The target was an EthD domain-containing protein from an Acidobacteriota bacterium.

Target sequence: MRARQGDRLMSSNSKVTPAIRRRTLIGLAGLAASASALKMAWGAEPGPFVIKRASLLQRKPGISHEEFVKHWVEIHAPMARACPGIGRYALTIVKSASTRKDVAPYEIQVDGIAELWFKSQADFDAYSNSAATKRLRDDGATFIGREIDFITEEQVIIS

Starting minibinder: EDDFYFNIPTSDELAADLGGESFRRVRRVFERFLAERGASLPEDDGARYPMSREDYSAFLALLDQ

Predicted structure:
């Protein structure tokens, strides 16, 4: 039986047998010009992702930053593995904050920045509409007190 | 406020396709937390389990074990 596979969400499973002799092949070798084409320089390096969603998160009143981080890392983030469509997910935990003297500061407390990347609009829609994502949002409400979400476009300058 | 709650999904759906030992561990810890209080997992996914702030901290502390 196969484990799942695929992009996280489109899974299925299959097993390989040892005696297959599918000789297919042949040999060989198709070069695709994949490597070269991949290296085309078009200003910023194109990433495999077309949508990045970033969220600023403040902990629920009454809990500590450490409790927020523990819930986020040990409970919330693992639940995201069931969500379809996610291509990359990073938890950016705030360690400290500072302000500039020459720019007016924001007066906000941010405990974490959730970052999710998607390879297509279809992947983002699948994520947004899934039952697993609804459960993830419901869990978030138990420990997040304030949140604002951004749909962003990354321009990667140095990688 | 002092109304904390927890709605850990009770089904295997979240763990099924991801090698989700971490999620299954959290659920086992939550089951232990409930058993210490004379309760068991709700049957429905997304069921809300209200708890005090002190119980919330106690549950998080069990995750270290």
């Amino acid at each position: 039986m196969r484990a799942r596979q695929g992009d996280r969400l489109m899974s299925s499973n299959s097993k390989v047998t040892p005696a297959i002799r599918r000789r297919t092949l042949i040999g060989l070798a198709g070069l695709a010009a994949s490597a070269s084409a991949l290296k085309m320089a078009w200003g910023a390096e194109p990433g495999p992702f077309v949508i990045k969603r970033a969220s600023l998160l403040q902990r629920k009143p009454g809990i500590s930053h450490e409790e927020f981080v523990k819930h986020w890392v040990e409970i919330h983030a693992p639940m995201a593995r069931a969500c379809p469509g996610i291509g990359r997910y990073a938890l950016t935990i705030v360690k400290s904050a500072s302000t500039r003297k020459d720019v007016a500061p924001y007066e906000i407390q941010v405990d974490g920045i959730a970052e999710l990347w998607f390879k297509s609009q279809a992947d983002f829609d699948a994520y947004s509409n899934s039952a697993a994502t609804k459960r993830l949002r419901d869990d978030g409400a138990t420990f997040i007190g304030r949140e604002i979400d951004f749909i962003t476009e990354e321009q990667v300058i140095i990688s | 406020e002092d109304d904390f709650y927890f709605n850990i999904p009770t089904s295997d759906e979240l763990a099924a396709d991801l090698g989700g030992e971490s999620f299954r561990r959290v659920r086992r810890v939550f089951e232990r937390f409930l058993a210490e209080r004379g309760a068991s997992l709700p049957e429905d996914d997304g069921a809300r389990y209200p708890m005090s702030r002190e119980d919330y901290s106690a549950f998080l502390a069990l995750l270290d074990q």

None of these binders was made or tested; every structure and binding effect is a prediction.

## Variant 1: R53→N + Y56→Q

It seemed from the prediction that R53→N + Y56→Q bound far less strongly than the template, our starting design. In the binder's third helix, R53 had hydrogen-bonded to the backbone of target G62 and formed a salt bridge with E67, while Y56 lay against target I63 and H71, hydrogen-bonding to the latter. The variant could not be placed reliably, perhaps because it gave up both a charge and an aromatic ring.

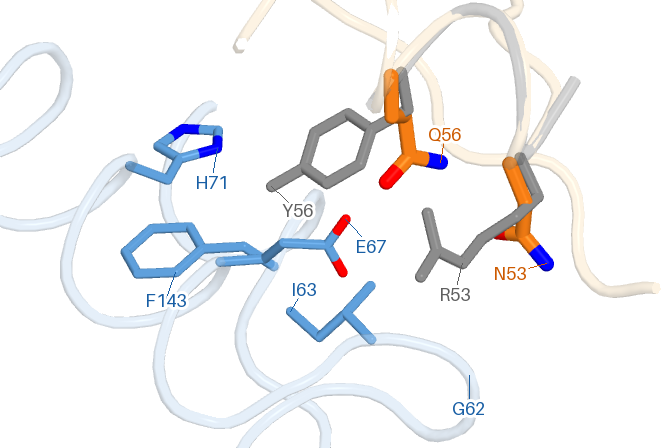
R53→N + Y56→Q overlaid on the template's pose near target G62, I63, E67 and H71, with old side chains gray, new ones orange and target residues blue. In every panel, a dashed line is a polar contact in that particular model; the text follows the consensus of the predictions, so the two can differ.

## Variant 2: S40→A

Binding was modelled for S40→A, which neither helped nor hurt. This binder loop position made no lasting target contact with or without its hydroxyl. Elsewhere, binder P9 lost touch with target M79. We kept the template.

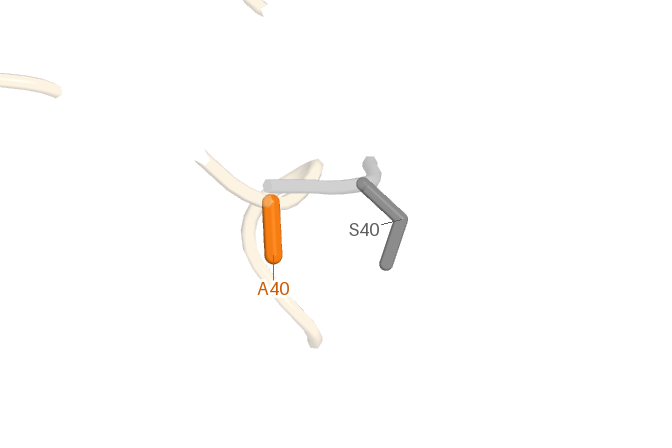
S40→A, with no target residue close enough to draw.

## Variant 3: Y56→P

Applied to the template, Y56→P was predicted to disfavor binding heavily. Proline offered neither the ring that met target I63 and H71 nor the hydrogen bond to H71, and no dependable binding mode emerged. Since proline also disrupts helices, the cause could have been lost contacts, a distorted third helix, or both.

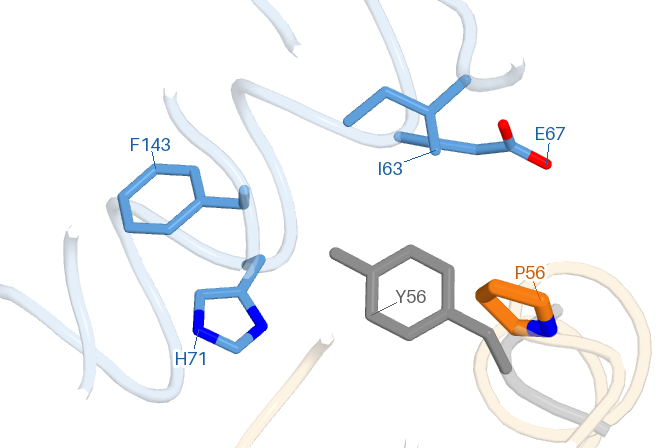
Y56→P beside target I63, E67, H71 and F143.

## Variant 4: R53→P + F59→W

The R53→P + F59→W variant appeared to bind less strongly than the template in the model. Proline removed the arginine's links to target G62 and E67, while tryptophan enlarged a side chain resting on target I75. The complex became uncertain, and either helix strain or crowding might have been responsible.

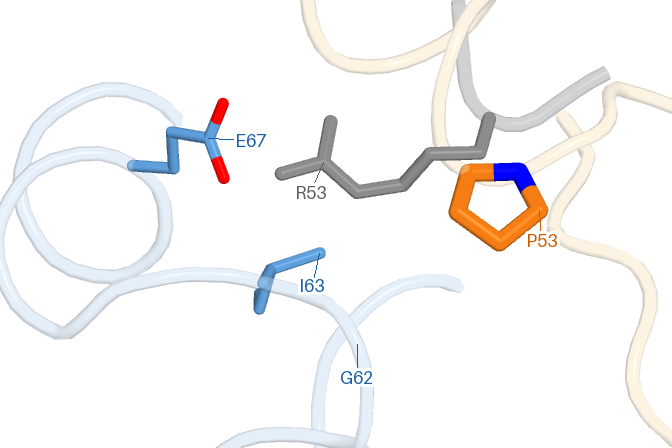
R53→P near target G62, I63 and E67.

## Variant 5: G19→E + R25→K

The pair G19→E + R25→K greatly helped predicted binding and became the template. Binder loop position 19 made no stable contact before or after, and K25, in the second helix, kept the arginine's salt bridge to target E74.

The binder shifted as a whole, however. Around its first strand, Y5 gained a hydrogen bond to the backbone of target D138, N7 gained one to target D139, and the backbone of I8 gained one to target R135. Binder F6 and P9 lost their contacts with target H71 and M79, respectively. The new hydrogen bonds plausibly explained the gain, though neither edit could be credited alone.

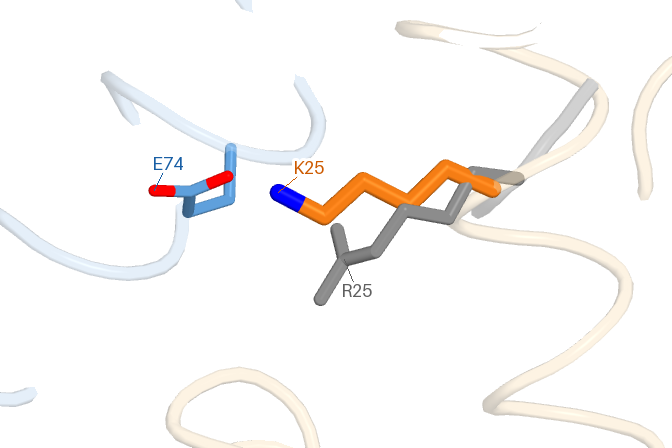
R25→K opposite target E74.

## Variant 6: R48→N

On this template, R48→N disfavored binding in the prediction. The arginine, in the binder's second strand, had only grazed target D138, and asparagine made no persistent contact. Binder N7 also lost its hydrogen bond to target D139, and binder T10 its contact with target R135. A positive charge near those aspartates may have steadied the neighboring interface.

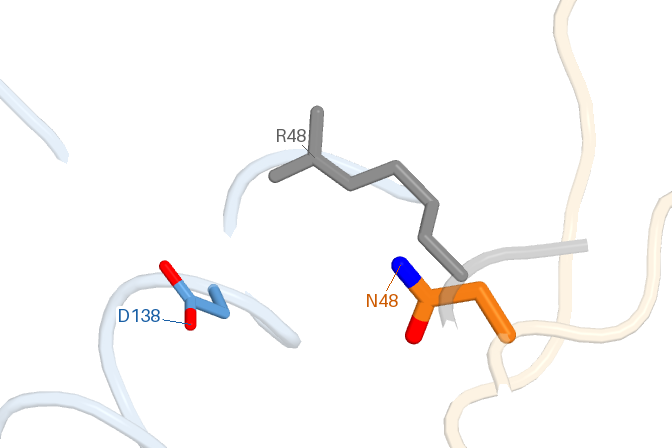
R48→N near target D138.

## Variant 7: N7→Q + F23→Q

The N7→Q + F23→Q variant was expected to bind much more weakly than the template. The first edit lengthened the binder side chain that hydrogen-bonded to target D139. The second put a polar amide in the second helix, where a ring had covered target P78 and M79. Either mismatch might explain why no trustworthy complex formed.

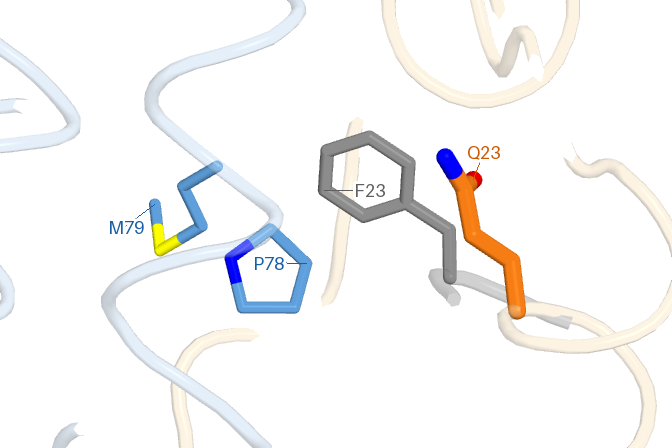
F23→Q overlaid on the template's pose beside target P78 and M79.

## Variant 8: P9→R

When binding was computed for P9→R, the edit hurt badly. The proline, in the loop after the binder's first strand, had just brushed target R135, and with arginine the binder's placement was unresolved. So slight a contact hardly explained the loss. Repulsion between the two arginines, or a loosened loop, could have.

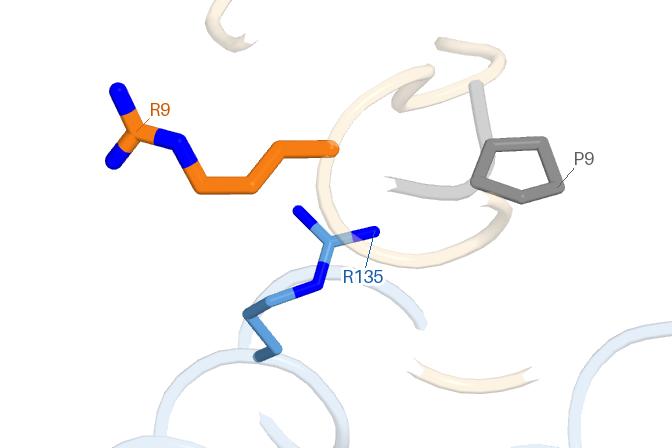
P9→R overlaid on the template's pose near target R135.

## Variant 9: F4→Y + L60→F

Together, F4→Y + L60→F strongly disfavored predicted binding. Binder F4, in the opening loop, had leaned on target K60 and I63, and binder L60, in the third helix, had nestled against target E67, K70 and H71. The model found no convincing arrangement, perhaps because one of these sites lacked room for the added hydroxyl or ring.

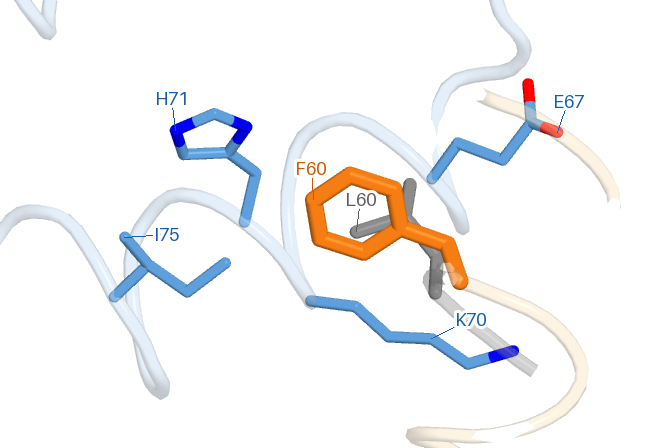
L60→F among target E67, K70, H71 and I75.

## Variant 10: N7→H + F23→R

It seemed that N7→H + F23→R bound far less strongly than the template in the calculation. A ring replaced the amide that bonded to target D139, and a charge replaced the nonpolar cover over target P78 and M79. Again the binding mode was uncertain. Burying a charge is costly, but as in variant 7, the two positions could not be separated.

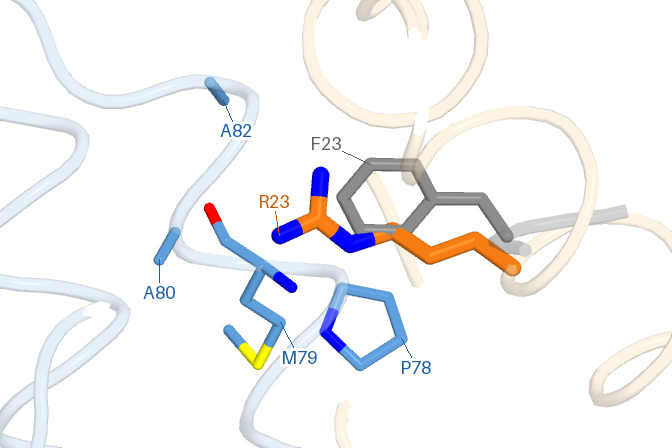
F23→R overlaid on the template's pose near target P78, M79, A80 and A82.

## Variant 11: Y56→N + D64→S

Binding was modelled for Y56→N + D64→S, which hurt it severely. Asparagine was probably too short to replace tyrosine against target I63 and H71, and serine removed the charge that paired the binder's third helix with target K70. No reliable complex remained to show which mattered more.

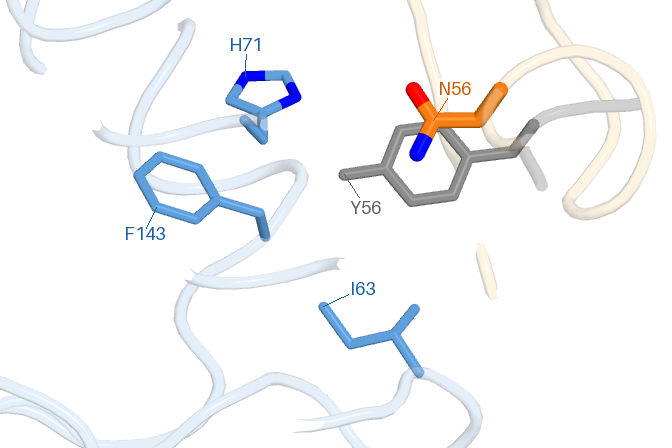
Y56→N beside target I63, H71 and F143.

## Variant 12: F23→L

Applied to the template, F23→L favored predicted binding and was carried forward. Leucine touched target P78 and M79 just as phenylalanine had, and binder Y5 gained a packing contact with target D138. Aromaticity thus appeared unnecessary here. A smaller side chain that stayed nonpolar may have let the surfaces settle together more comfortably.

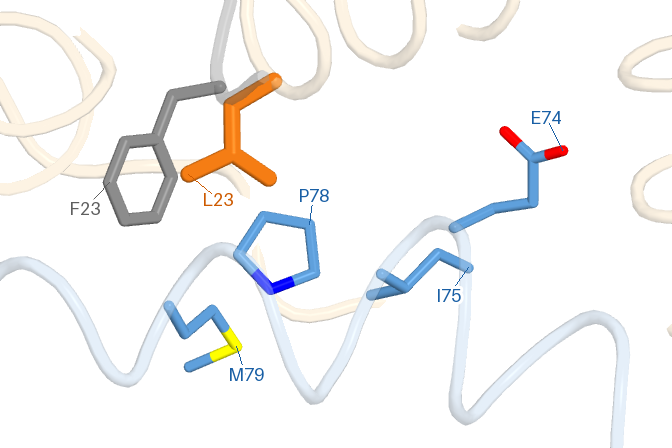
F23→L near target E74, I75, P78 and M79.

## Variant 13: E1→Q + A16→D

The E1→Q + A16→D variant came out as a much weaker predicted binder than the template. Binder E1 had made only glancing contact with target K60, while A16, in the first helix, sat against target R81 and A82. The variant's position was poorly defined. Despite the nearby arginine, aspartate may have fitted badly in alanine's small space, though the lost charge at position 1 could also have contributed.

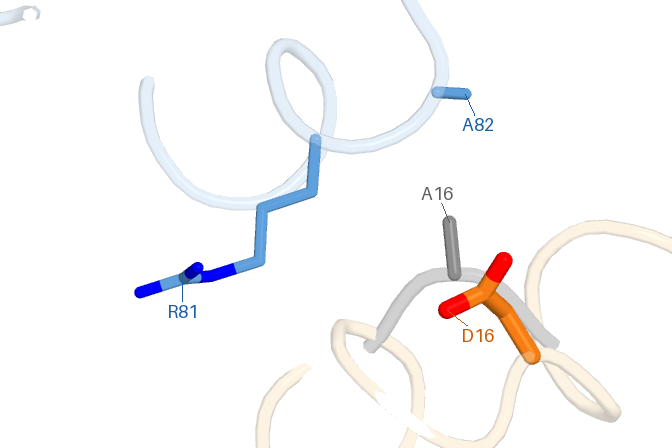
A16→D overlaid on the template's pose beside target R81 and A82.

## Variant 14: R53→W + F59→M

The combination R53→W + F59→M sharply hurt computed binding. Binder R53 had hydrogen-bonded to the backbone of target G62, touched I63 and paired with E67, whereas binder F59 now only skimmed target I75. No credible placement survived. Tryptophan could not supply the salt bridge, but methionine might also have weakened the binder's own packing.

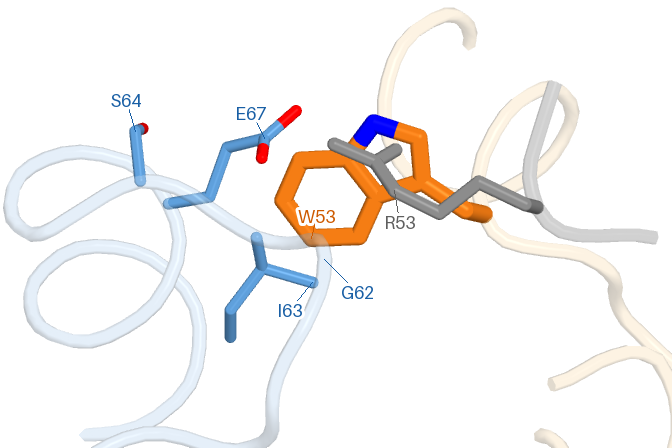
R53→W overlaid on the template's pose near target G62, I63, S64 and E67.

## Variant 15: E43→D + S57→K

In the model, E43→D + S57→K favored binding, and it became the template. Binder loop position 43 had no regular target contact in either form. In the third helix, serine's hydrogen bond to target E67 gave way to a lysine that both lay against that glutamate and formed a salt bridge with it. Binder R53, Y56 and D64 gained packing with target G62, H71 and K70, respectively, while binder Y5 lost its packing with target D138. The new charge pair was a plausible cause, although lysine was never tried alone.

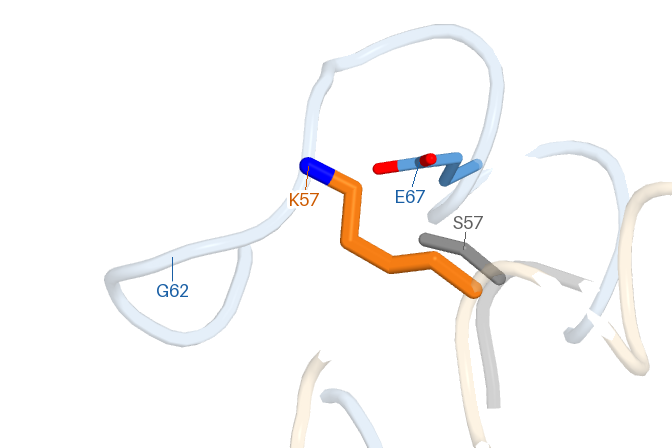
S57→K near target G62 and E67.

## Variant 16: F4→M + Y56→N

The F4→M + Y56→N variant seemed, by prediction, to bind far less strongly than the template. It removed two binder rings that shared target I63: F4 had also met target K60, and Y56 had reached target H71 and T142, hydrogen-bonding to H71. The complex could not be modelled with confidence, possibly because the smaller replacements left this patch uncovered.

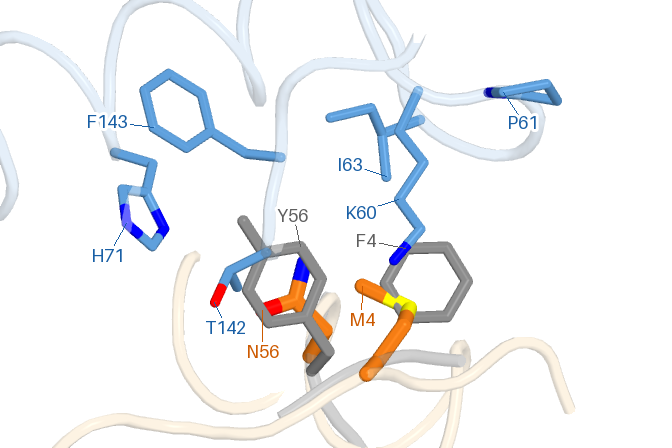
F4→M + Y56→N overlaid on the template's pose near target K60, I63, H71 and T142.

## What the predictions favored

The best design was variant 15, carrying G19→E + F23→L + R25→K + E43→D + S57→K. Its interface was modelled confidently, and its predicted binding was far better than the start's.

Final sequence: EDDFYFNIPTSDELAADLEGESLRKVRRVFERFLAERGASLPDDDGARYPMSREDYKAFLALLDQ

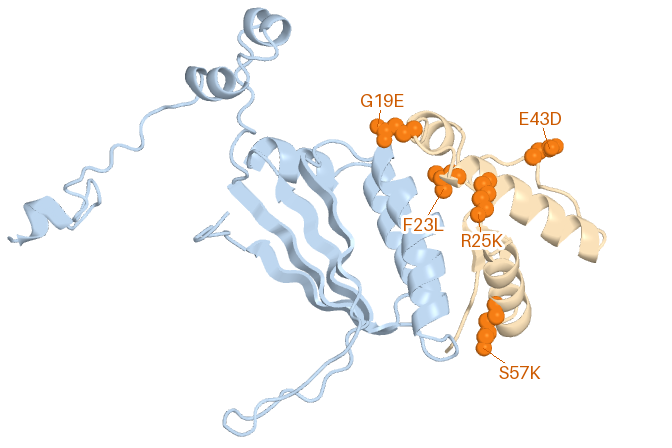
The final complex, with the target pale blue, the binder pale orange and side chains that differ from the start as orange spheres.

Along the binder's third helix, the predictions favored tyrosine at 56 against target I63, H71 and T142, flanked by nonpolar F59, L60 and L63 over target H71 and I75. Every variant replacing Y56 fared far worse, though only proline was tried alone. Complementary charges bordered this patch, with binder K57 meeting target E67 and binder D64 meeting target K70, albeit near the like-charged E74. Arginine at 53 was worth keeping, on the evidence of paired edits only.

Elsewhere, the favored design placed binder F4 against target K60 and I63, a compact nonpolar L23 on target P78, and a small A16 against target R81 and A82. Binder Y5, N7 and the I8 backbone hydrogen-bonded to the target's D138 backbone, D139 and R135, respectively, while acidic binder E13 and D17 paired with target R135 and R81.

The predictions argued most directly against proline at binder position 56, arginine at 9 and asparagine at 48. More tentatively, since those edits came in pairs, they discouraged polar or charged residues at 23, aspartate at 16, extra bulk at 7, 59 or 60, and replacing F4.